The target is a type II toxin-antitoxin system RelE/ParE family toxin from an unclassified Sphingomonas.

Target sequence: MRLLWETKARNELRAILDYIGDRNVSAAARMEDAIFGTVEMVLRNPFMYRPGRVRGTREAVAHPNYVIVYKADDDTVTILAVLHARQRYP

Starting nanobody, numbered sequentially along the chain: EVQLVESGGGLVQAGGSLRLSCVASGIDLDILIPAWYRQPPGNERDWVATILSYSRYYADSVKGRFTVSRDNAKNTLYLQMNSLEPEDTATYYCWDLRLDIWGQGTLVTVSS

Predicted structure:
């Protein structure tokens, strides 16, 4: 299974982890594990998660405060965004 | 300039082992989110493994055979590959998610 990260998603993850890590390194590490643990679950079962707000996408709740927006086909998962749960999108 | 440089690839018989290295320069590895990818001949780059502060994640195809690790004092990421199979033949790349930078790759060939 291929795993791709769009530039937007990488930048969002970097910003989230930098913000948390500047205040609490242990919290940043736990957030890394929550997000990447969720990505691993998405790779195993890409169609189990709810449809996203944009047609053709899905949402996986990684943490009560953070949602992963992705798309999937037969051999590829593409991470489109990592958003705060109350963040408006598209 | 930030660079990632892989090494340790080569020719190995099936059932054998290799250890790949990825040396970071221009930045400390401990602030990065590094991963290993591999590109089999004629195919796209596939994710292999990611190392985080406390956890490691692996593609199902390598779980139990490959181990990712790092030595922050040497600014180096490692991939220990055991029980190699011909299907593991690929160019192996290290990649950093935070900066979106790739190494040049190191070729691993597994002969039957």
């Amino acid at each position: 299974m291929r795993l791709l990260w769009e530039t937007k998603a990488r930048n969002e993850l970097r910003a989230i982890l930098d913000y948390i890590g500047d205040r609490n390194v242990s919290a940043a590490a736990r957030m890394e594990d929550a997000i990447f643990g969720t990505v691993e679950m998405v790779l195993r079962n890409p169609f189990m998660y709810r449809p996203g707000r944009v047609r053709g996408t899905r949402e996986a709740v990684a943490h009560p405060n953070y949602v992963i927006v992705y798309k999937a086909d037969d051999d590829t998962v593409t991470i489109l965004a990592v958003l705060h749960a109350r963040q408006r999108y598209p | 300039e930030v660079q990632l440089v892989e090494s340790g690839g080569g020719l190995v018989q099936a059932g054998g082992s290799l250890r790949l290295s990825c040396v970071a320069s221009g930045i400390d590895l401990d602030i990065l989110i590094p991963a290993w990818y591999r590109q089999p001949p004629g195919n796209e780059r596939d994710w292999v493994a990611t190392i985080l502060s406390y956890s490691r994640y692996y593609a199902d195809s390598v779980k139990g055979r490959f181990t990712v690790s790092r030595d922050n004092a040497k600014n180096t990421l490692y991939l220990q590959m055991n029980s190699l199979e011909p299907e593991d033949t690929a160019t192996y790349y290290c990649w950093d998610l935070r900066l979106d930078i790739w190494g040049q790759g190191t070729l691993v060939t597994v002969s039957s």

All structures and binding effects here are model predictions, and experiments might show otherwise.

The first mutant tries Thr50Met; binding to the target drops, per model. The binder's Thr50, in CDR2, rests against the target's Phe36, whereas the methionine mutant has no reliable bound structure. The longer side chain may not fit the space beside the ring, and threonine stays.

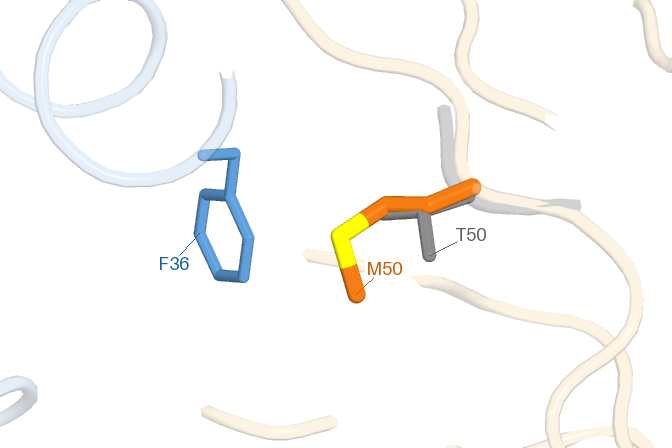
Thr50Met beside target Phe36, with the old side chain gray, the new one orange and target residues blue, as in all the close-ups. Throughout, dashed lines are the polar contacts of just the one model drawn; some don't hold up in repeat predictions, and the text doesn't count them.

Carrying Leu97His, the binder is predicted to bind worse than the working design, still the starting sequence. Leu97, in CDR3, lies among the target's Trp5, Arg10, Leu13 and Phe36. With histidine the complex becomes uncertain, plausibly because a polar ring suits this largely hydrophobic patch poorly.

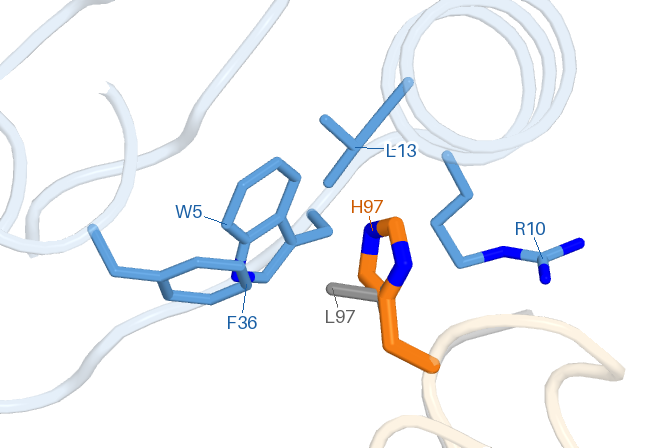
Leu97His laid onto the earlier pose, with target Trp5, Arg10, Leu13 and Phe36.

What is modeled next is Arg98Tyr with Asp100Tyr, and the pair appears to impair binding. In CDR3, Arg98 makes a salt bridge to target Asp18 and a backbone hydrogen bond to target Arg14, while Asp100 pairs with target Arg10. Tyrosines can keep neither charge pair, and no dependable pose emerges. The pair is dropped, with neither swap singled out as the cause.

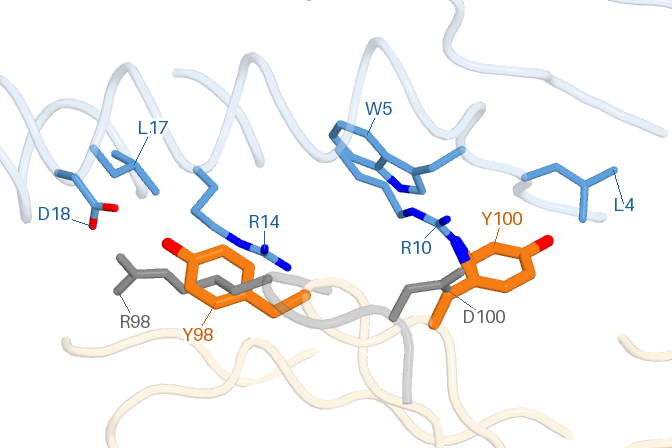
Arg98Tyr and Asp100Tyr near target Arg10, Arg14, Leu17 and Asp18.

Two swaps are made to the binder, Tyr54Leu and Arg98Trp, and the predicted outcome is a large improvement. In CDR2, Tyr54 touches target Ala29; leucine reaches Arg30 as well. Trp98 gives up arginine's bonds to lie against the target's helical Leu13, Arg14 and Leu17, taking over the Leu13 contact from binder Leu97. The framework also gains contacts with target Met1. Burying hydrophobic surface may outweigh the lost salt bridge, though the credit cannot be divided between the swaps. This mutant becomes the working design.

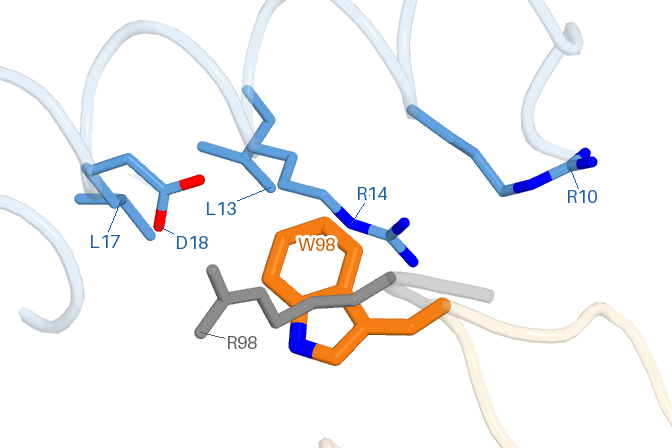
Arg98Trp with target Arg10, Leu13, Arg14, Leu17 and Asp18.

The next mutant tries Asp100Trp; binding falls sharply, per model. The binder's aspartate both touches target Arg10 and complements its charge. A bulky, neutral indole cannot form that salt bridge, which may be why the binder is no longer placed with any certainty.

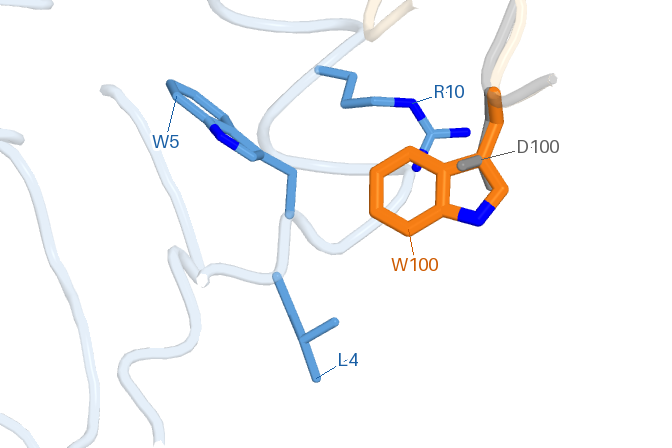
Asp100Trp laid onto the earlier pose, with target Leu4, Trp5 and Arg10.

Carrying Leu54Ser and Tyr57Asn, the binder is expected to bind far worse than the working design. Leu54 covers target Ala29 and Arg30, and Tyr57, also in CDR2, hydrogen-bonds to target Asp33 while lying across Phe36, Gly37 and Glu40. Two small polar residues probably leave too little surface against this helix. The mutant's pose is unreliable, and both swaps are discarded.

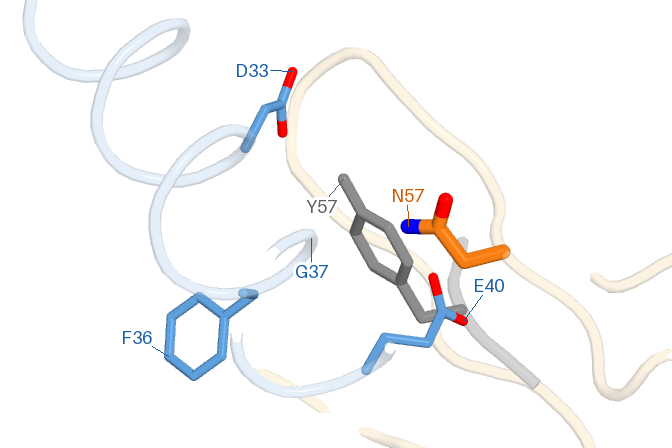
Tyr57Asn with target Asp33, Phe36, Gly37 and Glu40.

Modeled on its own, Tyr57Phe appears to enhance binding. Removing the hydroxyl ends the hydrogen bonds to target Asp33, but the ring still covers Phe36, Gly37 and Glu40. Those bonds may not have repaid the cost of taking the hydroxyl out of water. Phe57 joins the working design.

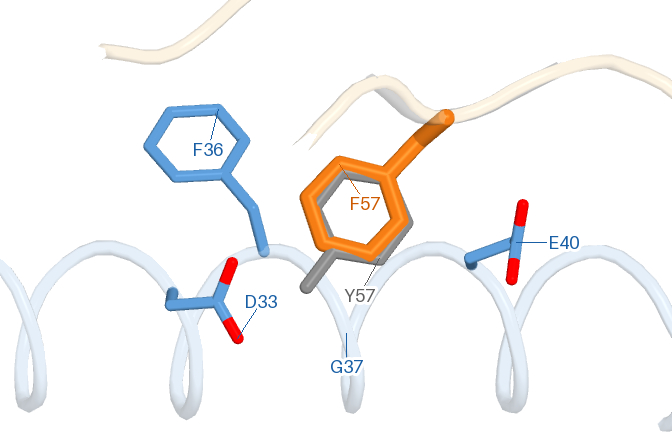
Tyr57Phe with target Asp33, Phe36, Gly37 and Glu40.

The binder next receives Leu52Gly, and the computed outcome is a large improvement. Leu52, in CDR2, presses on target Glu32 and Phe36, whereas glycine only grazes Glu32. The gains come from its neighbors: binder Ser53 now hydrogen-bonds to Glu32 through both backbone and side chain, and Phe57 reaches target Asp33, although Thr50 loses touch with Phe36. Removing the side chain seems to let the loop settle more favorably on the helix. Gly52 is carried forward.

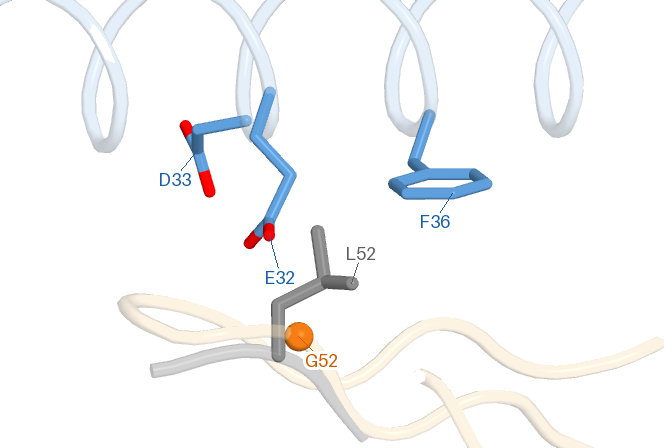
Leu52Gly with target Glu32, Asp33 and Phe36.

With Phe57Leu tried, binding drops steeply, per model. Leucine keeps the contacts with target Phe36 and Glu40 but misses Asp33 and Gly37. A glycine leaves a flat spot on a helix, and an aromatic ring probably covers it better than a branched chain does. Phenylalanine stays.

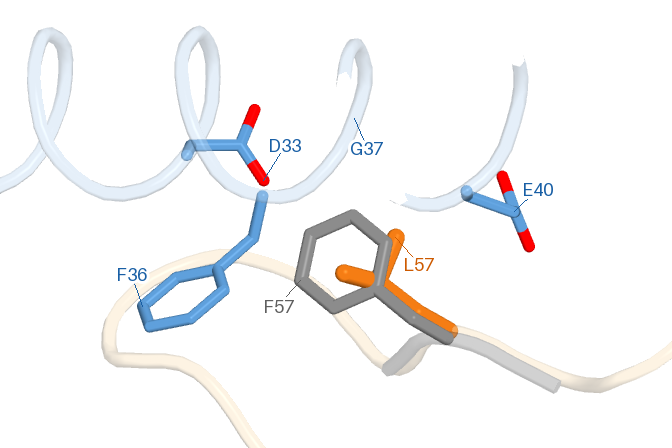
Phe57Leu with target Asp33, Phe36, Gly37 and Glu40.

Carrying Asp100Trp, now alongside Phe57 and Gly52, the binder is predicted to bind far worse than the working design. Again the salt bridge to target Arg10 is forfeited and the pose is doubtful. The gains in CDR2 apparently cannot make up for this swap in CDR3.

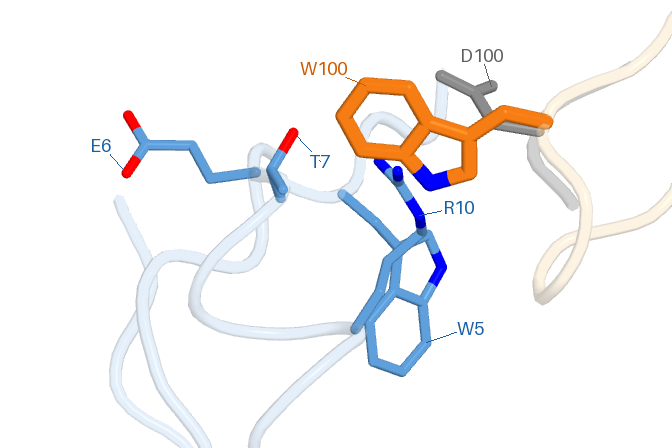
Asp100Trp laid onto the earlier pose, with target Trp5, Glu6, Thr7 and Arg10.

What is modeled in this case is Leu97Asn, and it appears to impair binding severely. Leu97 nestles against target Trp5, Arg10 and Phe36, with a backbone hydrogen bond to Arg10. Asparagine is similar in size but polar and, like histidine, yields no trustworthy complex. This suggests that the site needs a nonpolar side chain.

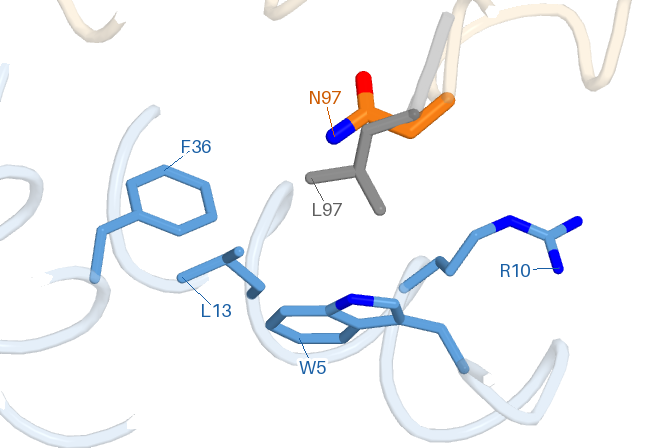
Leu97Asn laid onto the earlier pose, with target Trp5, Arg10, Leu13 and Phe36.

Another CDR3 swap is made, Trp95Glu, and the predicted outcome is a large decline. The tryptophan only brushes target Trp5, and glutamate makes no lasting contact, so the contacts do not explain the size of the loss. Trp95, which may help hold the loop in shape, is retained.

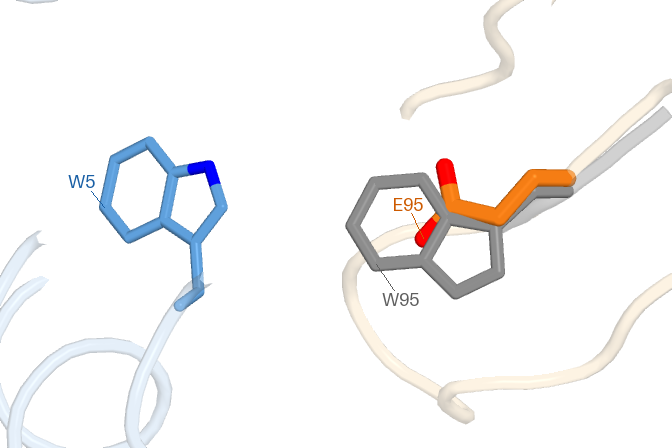
Trp95Glu with target Trp5.

The following mutant tries Leu97Phe; binding holds about steady, per model. Phenylalanine keeps leucine's contacts and adds target Leu13 and Arg14, while binder Trp98 loses Leu13 and picks up Asp18 and a backbone bond to Arg10. The site seems to accept a larger nonpolar group, with the two neighbors partly trading surface. The working design keeps leucine.

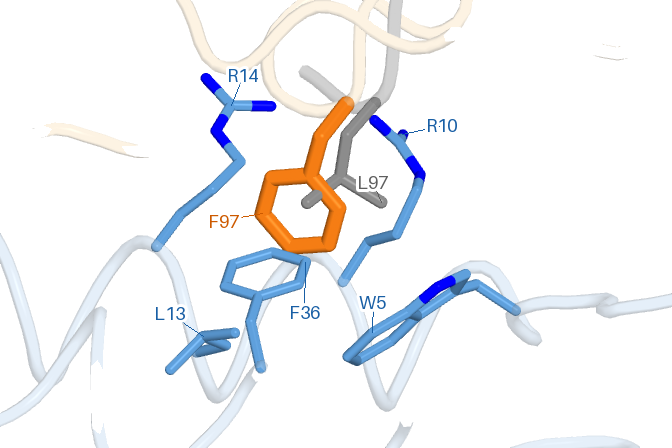
Leu97Phe with target Trp5, Arg10, Leu13, Arg14 and Phe36.

Carrying Gly52Ile, the binder is computed to bind far worse than the working design. Isoleucine touches target Glu32, Asp33 and Phe36, far more than glycine does. However, the binder's Ser53 loses its backbone bond to Glu32, its Ile33 leaves Glu32, and its Asp46 leaves target Met1. Like the original leucine, isoleucine seems to make its own contacts at its neighbors' expense.

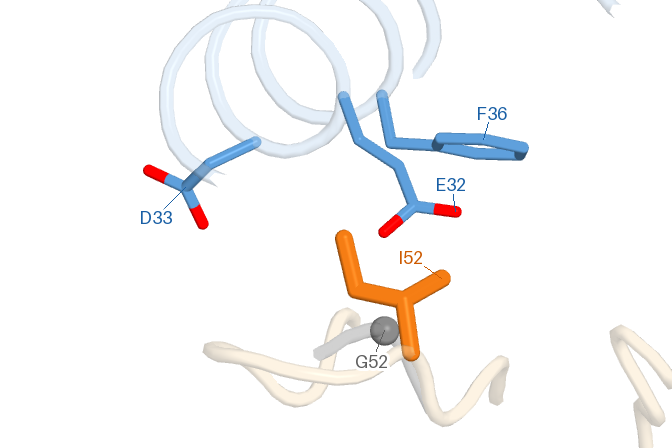
Gly52Ile with target Glu32, Asp33 and Phe36.

Ser53Tyr is modeled next, and it appears to weaken binding greatly. Tyrosine keeps the backbone hydrogen bond to target Glu32 and reaches Ala29, but loses serine's side-chain bond to Glu32. A short hydroxyl-bearing residue seems better placed to meet that carboxylate, and serine stays.

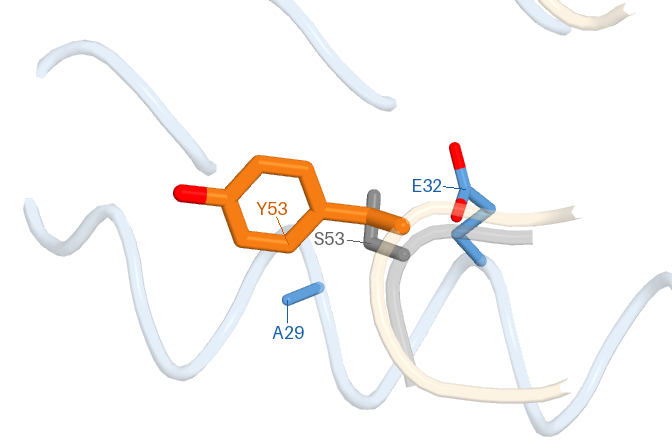
Ser53Tyr with target Ala29 and Glu32.

The binder is then given Leu54Glu, and the expected outcome is a steep decline. Leu54 by now rests on target Ala29, Arg30 and Asp33. Glutamate might in principle pair with Arg30, but no convincing pose is found. Loss of hydrophobic packing and repulsion from Asp33 are both plausible causes.

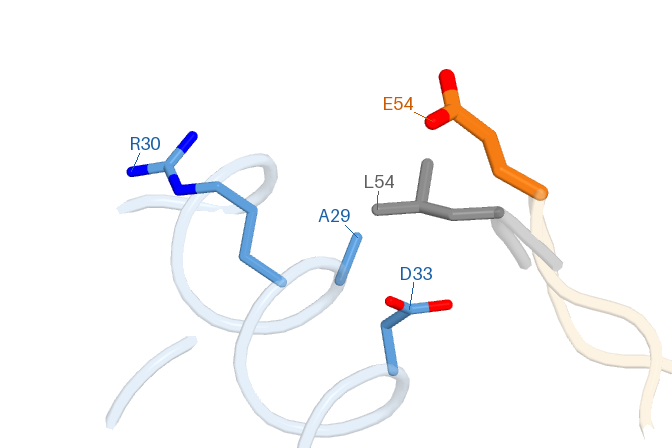
Leu54Glu laid onto the earlier pose, with target Ala29, Arg30 and Asp33.

With Arg56Ile tried, binding stays about level, per model. This CDR2 arginine only skims target Glu40, and isoleucine has no persistent partner. A few contacts shift elsewhere, but the position itself seems to lie outside the core of the interface. The swap is not adopted.

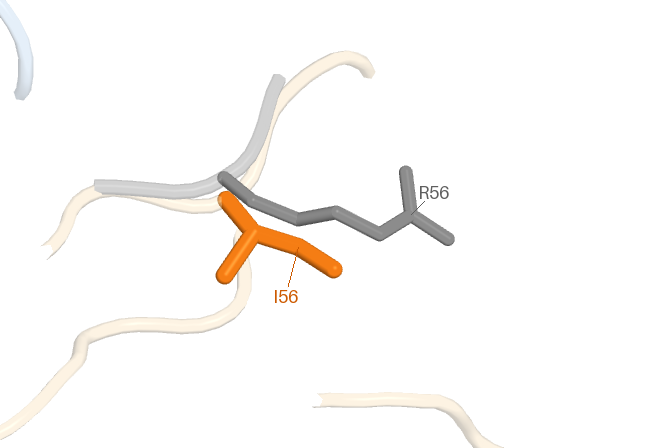
Arg56Ile, with no target residue close enough to be drawn.

Carrying Ile33Lys and Ser55Arg, the binder is predicted to bind much like the working design. In CDR1, Lys33 keeps isoleucine's contacts with target Glu32 and Phe36 and adds a salt bridge to Glu32. In CDR2, Arg55 replaces serine's hydrogen bond to target Asp33 with a salt bridge. Desolvating the charges and ordering two long side chains may cancel the benefit, and neither swap is kept.

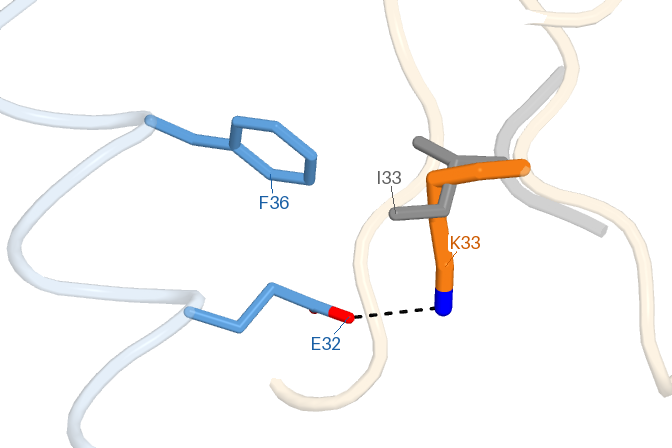
Ile33Lys with target Glu32 and Phe36.

The best design overall carries Leu52Gly, Tyr54Leu, Tyr57Phe and Arg98Trp. It is predicted to bind far better than the starting nanobody, with a confidently modeled interface.

Final sequence: EVQLVESGGGLVQAGGSLRLSCVASGIDLDILIPAWYRQPPGNERDWVATIGSLSRFYADSVKGRFTVSRDNAKNTLYLQMNSLEPEDTATYYCWDLWLDIWGQGTLVTVSS

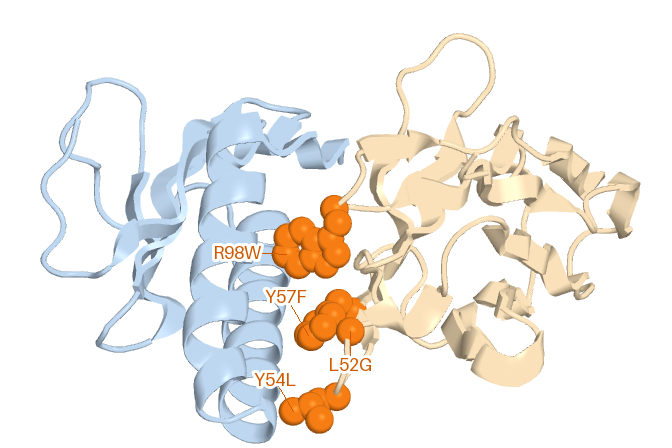
The whole final complex, with the target pale blue, the binder pale orange and the side chains that differ from the start as orange spheres.

The predictions favor a binder that covers two helical patches on this target. On the patch from Ala29 to Glu40, they favor phenylalanine at binder position 57, leucine at 54, serine at 53 to bond with target Glu32, and glycine at 52 to leave room. On the patch around target Arg10, with Trp5 alongside, they favor leucine or phenylalanine at binder position 97, aspartate at 100 and the original Trp95. Tryptophan at 98 also fits there, though its gain was seen only together with Leu54. The binder's framework residues Tyr37, Glu44, Asp46, Trp47 and Asp60 add contacts with the target's first three residues, Leu43 and Arg44, but were never varied.

The predictions disfavor bulk at binder positions 50, 52, 53 and 100, polar residues at 97, glutamate at 54 or 95, and loss of the ring at 57. Extra salt bridges to target Glu32 and Asp33, tried together, bring no clear predicted gain.